Mutations in a nanobody against a Bacteroidales helicase-associated domain-containing protein

The target is a helicase-associated domain-containing protein from Bacteroidales, or possibly one domain of it: MKNALRWQQNYDLLKAYIAEHHQLPDKKKVENRGLLNWWKYNKKLIKQGRLPHEQLLMLLQLNEMRTKSNGSLVDIASSEPSLT

The starting nanobody, numbered sequentially rather than by an antibody scheme, is: EVQLVESGGGLVQPGGSLRLSCAASGRTISLYNMAWYRQAPGKGRELVAGIKVLGSTKYADSVKGRFTISRDNAKNTLYLQMNSLRPEDTAVYYCAASDVAKDLLTFTSSKDNLYWGQGTLVTVSS

Every structure and every change in binding described here is a computational prediction that no measurement has confirmed.

1. Applied to the starting design, S98D is predicted to disfavor binding. S98, in the binder's CDR3 loop, only grazes target I76, and the aspartate variant cannot be placed reliably on the target. A likely reason is that a carboxylate beside this hydrocarbon side chain would shed water without gaining a polar partner. The starting design remains the running best.

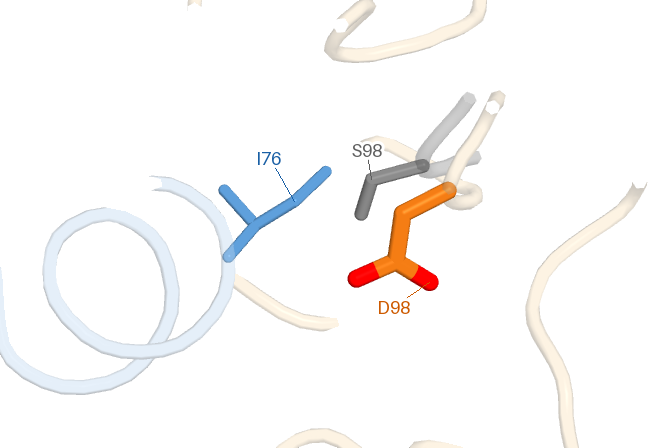
S98D is shown beside target I76, with the old side chain in gray, the new one in orange and the target in blue. Dashes in these pictures mark polar contacts in a single prediction; only those that persist from model to model count as bonds in the text.

2. The predicted outcome of L54K with L104M for engagement of the target is a large loss. L54, in CDR2, lies against target L60 and Q61, while L104, in CDR3, meets target I46, L60 and N63. The double mutant has no well-defined bound arrangement. Lysine brings charge to a largely nonpolar surface, and methionine replaces a compact branched side chain with a flexible one. Either could be responsible, and neither is kept.

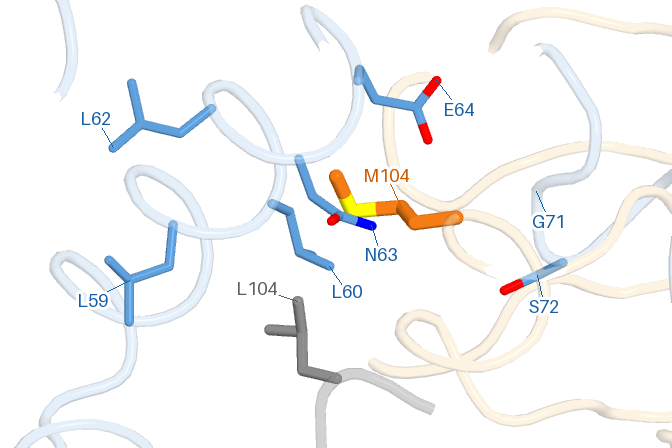
L104M is shown with the variant laid onto the earlier design's pose, near target L59, L60, L62, N63 and E64.

3. Given S98Y, binding is expected to improve. Where serine hardly reaches target I76, tyrosine rests against it, which suggests that this spot suits a broad, mostly nonpolar side chain. The binder also shifts: its D103 gains a hydrogen bond to target N63 and a salt bridge with target R66, its F107 reaches target L24, and its L31 leaves target H53. Some of the benefit may come from this rearrangement. The S98Y variant becomes the running best.

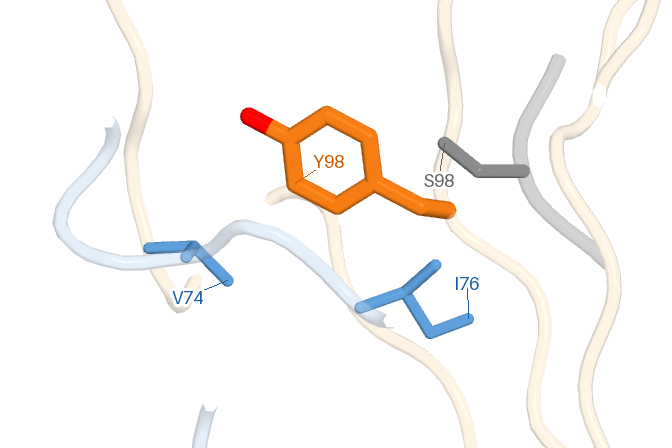
S98Y is shown with target V74 and I76.

4. What K111F does to predicted binding is weaken it. K111, in CDR3, has no persistent target partner, whereas phenylalanine meets target V74. In the altered pose, binder L104 and F107 pick up target K43 and K68, respectively, but F107 leaves target L24 and binder D103 loses its bonds to target N63 and R66. The new hydrophobic contact apparently does not repay those losses, and K111 stays.

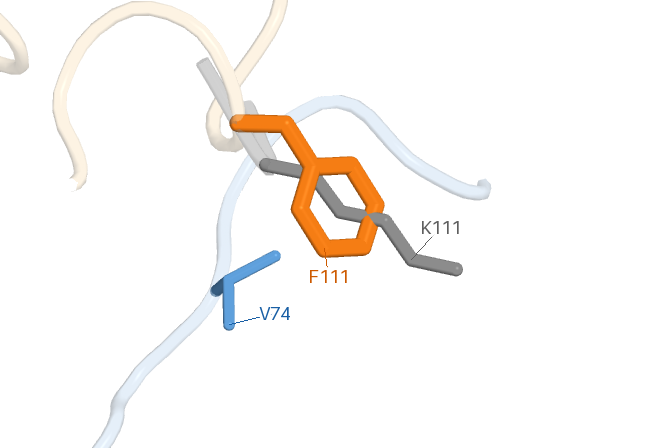
K111F is shown with target V74.

5. Y98E yields a binder that, compared to the running best, is predicted to grip the target far less firmly. The ring that covers target I76 is removed, and no dependable model of the complex emerges. Together with step 1, this suggests that an acid is poorly suited to the nonpolar surface facing position 98. Y98 is retained.

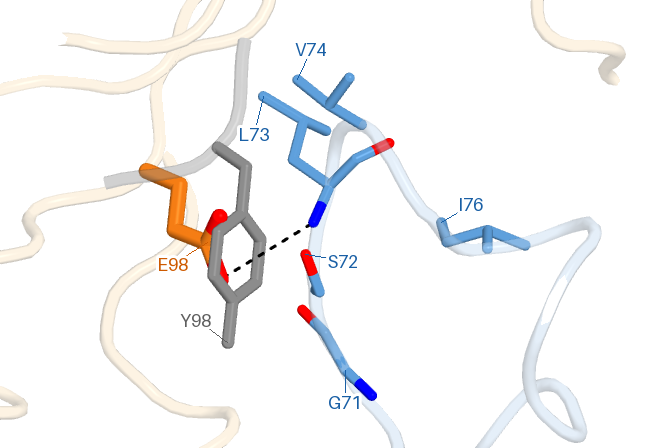
Y98E is shown with target G71, S72, L73, V74 and I76.

6. Carrying K52E and L114D, the nanobody is predicted to be a much weaker binder than the running best. Before mutation, K52 in CDR2 lightly touches target E64, and L114 in CDR3 sits against target I76. Afterward the binder's placement is uncertain. Glutamate may be repelled by target E64, and aspartate is a poor partner for an isoleucine, but this step cannot separate the two effects. Both mutations are dropped.

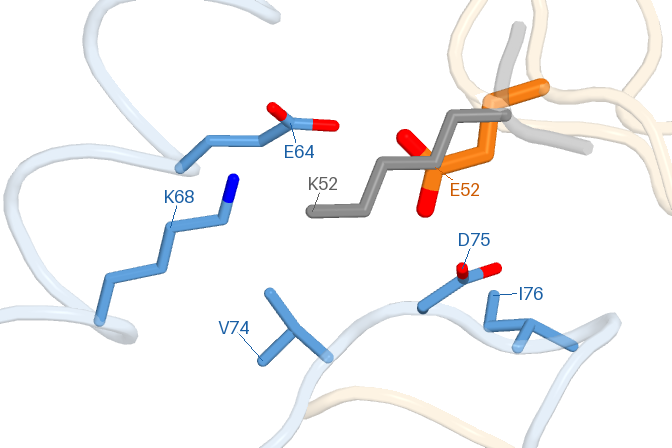
K52E is shown with target E64, K68, V74, D75 and I76.

7. Applied to the running best, L105K strongly disfavors modelled binding. L105, in CDR3, nestles against K43, I46 and K47 on a target helix, where the hydrocarbon stems of the lysines can join the isoleucine in forming a nonpolar surface. The variant finds no convincing pose. It probably loses leucine's close fit, and it may also suffer repulsion between positive charges. L105 stays.

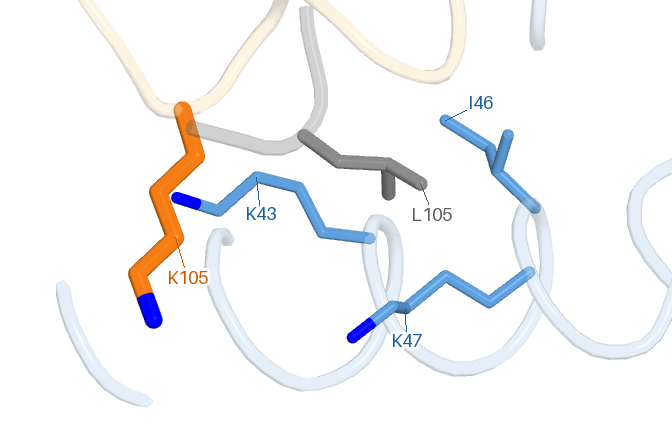
L105K is shown with target K43, I46 and K47.

8. For engagement of the target, the computed outcome of K52L is a large loss. K52 makes only marginal contact with target E64 in the running best, yet without it the binder cannot be positioned with confidence. That slight contact hardly explains so large an effect. The pair does form a salt bridge in the starting design, however, so the positive charge may matter, a reading that also fits step 6. K52 is retained.

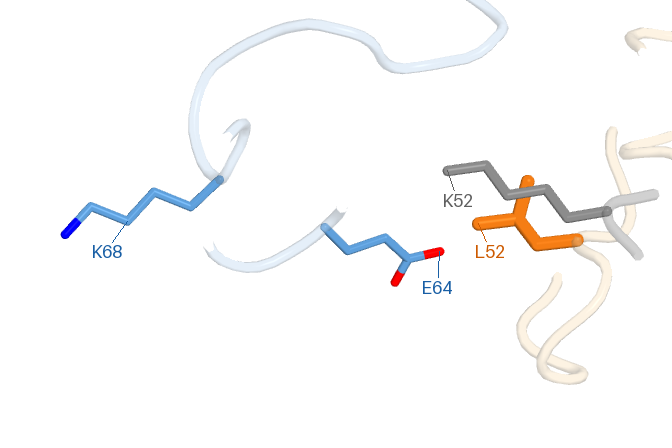
K52L is shown with target E64 and K68.

9. Given F107G, the expectation is improved binding. F107, in CDR3, contacts target I18, L24, W39, N63 and R66 and makes a backbone hydrogen bond to R66, while glycine merely brushes target R66 and K68. As the pose changes, binder L31 regains target H53 and binder L104 reaches target K43, but target R66 loses its salt bridge with binder D103 and its hydrogen bond with binder S109. The contacts do not account for the gain, though glycine's flexibility may let the loop settle with less strain. F107G joins S98Y in the running best.

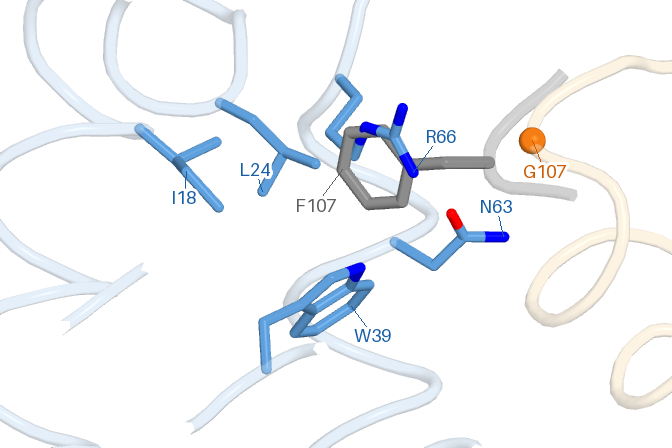
F107G is shown with target I18, L24, W39, N63 and R66.

10. The predicted effect of S110I on binding is to weaken it. S110, in CDR3, makes no lasting contact, whereas isoleucine leans on G71 in a target loop. Meanwhile binder L54 gains target L57, and binder L31 loses target H53. These exchanges offer no clear cause. As in step 4, a new hydrophobic contact from this stretch of CDR3 is not enough to improve the design, and S110 stays.

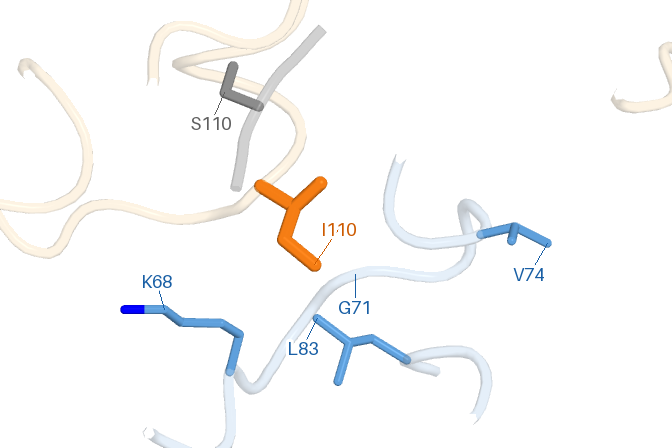
S110I is shown with target K68, G71, V74 and L83.

11. M34Y with A101L yields a binder expected to grip the target more firmly than the running best. In CDR1, M34 has no regular target contact, and tyrosine just reaches target L73. In CDR3, A101 skims target L60, and leucine extends that light contact to target I46 and L56. Binder L54 also gains target L57 as binder L31 leaves target H53, although the same exchange accompanies a loss in step 10. The larger side chains may fill space beside nonpolar target residues, but neither can be credited alone. Both are carried forward.

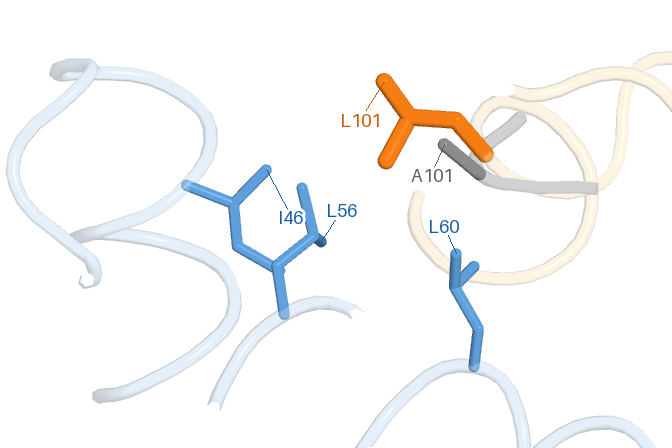
A101L is shown with target I46, L56 and L60.

12. Carrying L105D, the nanobody is modelled as a far weaker binder than the running best. Leucine lies against target K43, I46 and K47, with a backbone hydrogen bond to K43. Aspartate trades these interactions for salt bridges with the same lysines. The charges are complementary, but salt bridges at a protein surface compete with water and seem unable to replace the nonpolar fit. L105 is retained.

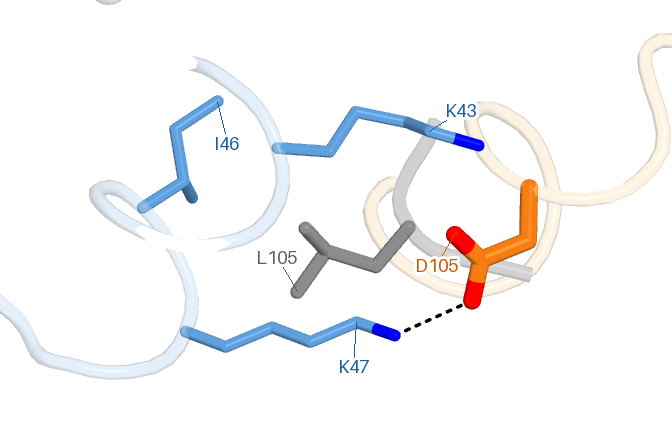
L105D is shown with target K43, I46 and K47.

13. Applied to the running best, T106S is predicted to be roughly binding-neutral. Neither threonine nor serine at this CDR3 position holds a contact with the target, so the lost methyl group probably matters little. The pose does move: binder Y37 and L114 meet target I76, while binder K58 leaves target V74 and binder Y98 leaves target L73. These changes appear to balance, and the mutation is not adopted.

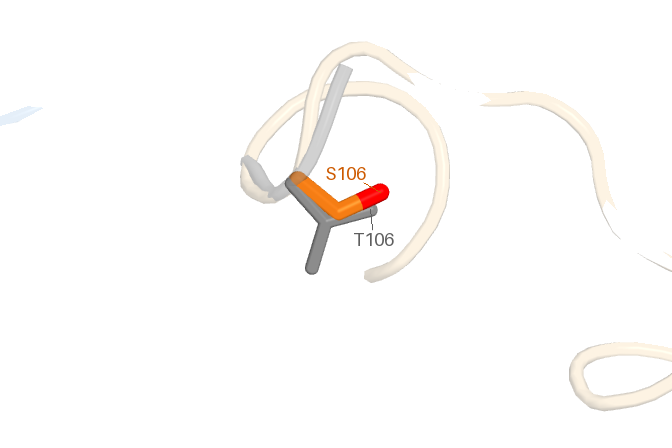
T106S is shown with no target residue close enough to be drawn.

14. The predicted outcome of V53F for engagement of the target is essentially no change. V53, in CDR2, scarcely reaches target L57, whereas phenylalanine spreads across target L57, L60, Q61 and E64. Binder L31 also gains target L60, and binder K58 loses target V74. The contacts do not show why the broader footprint brings no advantage. The running best keeps V53.

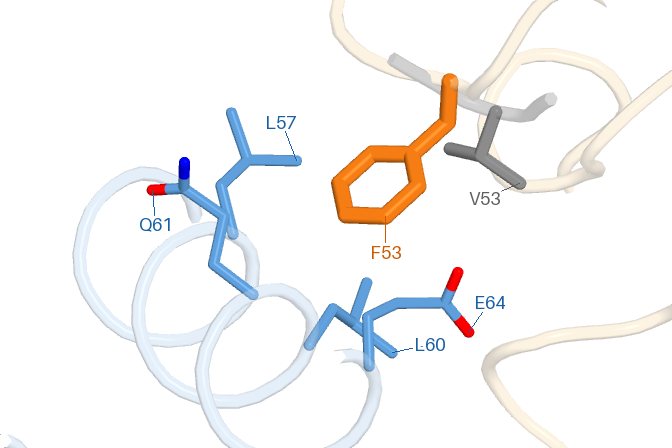
V53F is shown with target L57, L60, Q61 and E64.

15. Given L104D and G107L, binding is expected to be greatly diminished. Binder L104 sits among target W39, L59, L60 and N63, and binder G107 lies at the edge of target R66. No reliable bound structure is obtained for the variant. Burying a carboxylate in that mostly hydrophobic site would probably be costly, and leucine at 107 may remove useful flexibility. Their shares in the loss are unknown, and both are dropped.

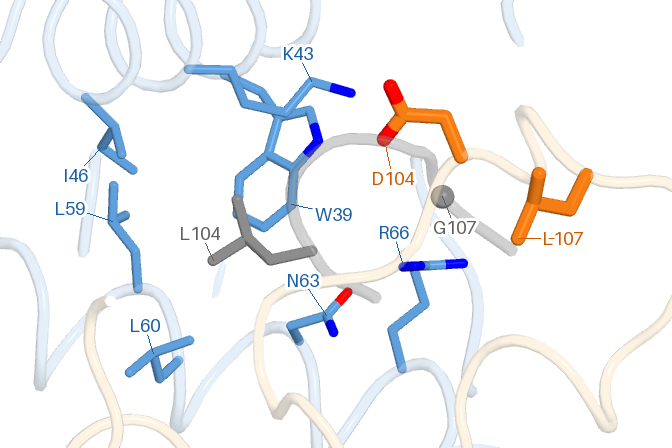
L104D and G107L are shown with the variant laid onto the earlier design's pose, near target W39, K43, I46, L59, L60, N63 and R66.

16. What K58M does to computed binding is leave it about as it is. K58, in CDR2, rests on target V74, while methionine meets target N70 instead. Binder Y98 adds a contact with target S72, and binder K111 adds one with target I76. The positive charge at position 58 therefore seems dispensable, but the running best is unchanged.

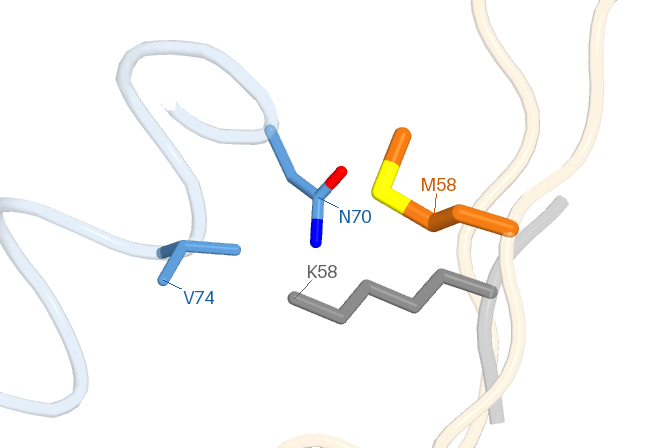
K58M is shown with target N70 and V74.

17. L105S yields a binder predicted to hold the target much less firmly than the running best. In place of leucine's fit against target K43, I46 and K47, serine makes only glancing contact with target K43 and R66. The binder moves, bringing its V53 and L54 onto target L60 and its L101 onto target I46, while its Y37, K58 and Y98 lose their packing against target A77, V74 and I76, respectively. Basic, acidic and small polar replacements all fare badly at 105, which points to lost hydrophobic packing as the shared cause. L105 stays.

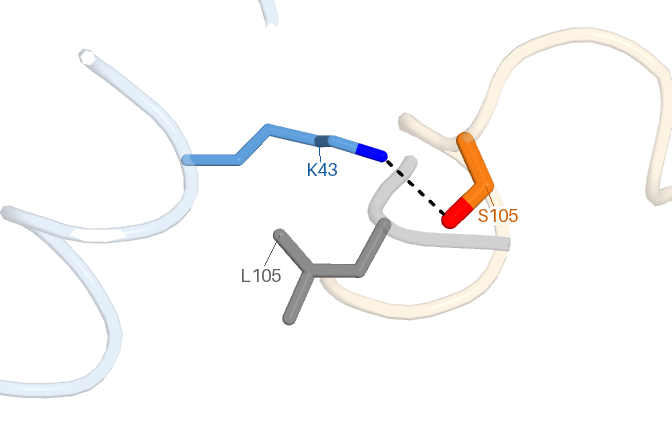
L105S is shown beside target K43, with the old binder laid onto the new pose.

The best design overall comes from step 11 and carries M34Y, S98Y, A101L and F107G. Its predicted binding is far better than that of the starting design, and its interface is modelled with moderate confidence.

Its sequence is: EVQLVESGGGLVQPGGSLRLSCAASGRTISLYNYAWYRQAPGKGRELVAGIKVLGSTKYADSVKGRFTISRDNAKNTLYLQMNSLRPEDTAVYYCAAYDVLKDLLTGTSSKDNLYWGQGTLVTVSS

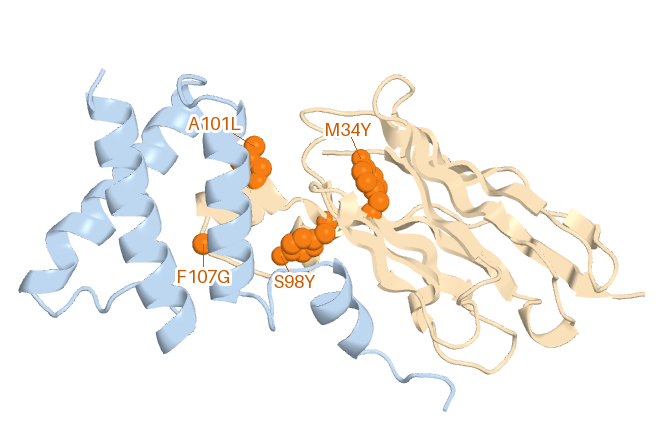
The whole final complex is shown with the target in pale blue, the binder in pale orange and the side chains that differ from the start as orange spheres.

The predictions favor a binder that covers two largely nonpolar regions of this target. In the first, CDR3 carries the interface: L104 sits among target W39, L59, L60 and N63, L105 lies against target K43, I46 and K47, and V100 meets target L60. From CDR2, L54 adds a contact with target L57. The case for leucine is strongest at 105, since 54 and 104 are changed only in double mutants. In the second region, target L73, V74, I76 and A77 are covered by binder Y98 together with A35, Y37, L47, K58, L114 and W116. Here an aromatic side chain at 98 is preferred to a small or acidic one.

Around these patches, the predictions favor lysine at binder position 52, opposite target E64, and the best design has a hydrogen bond from binder D103 to target N63. They also favor glycine over phenylalanine at 107, and Y34 with L101 as a pair, while tolerating V53F, K58M and T106S. They count against acids at 98, charged or small polar residues at 105, removal of the lysine at 52, and the bulky hydrophobic residues tried at 110 and 111, even though these make new contacts with the target.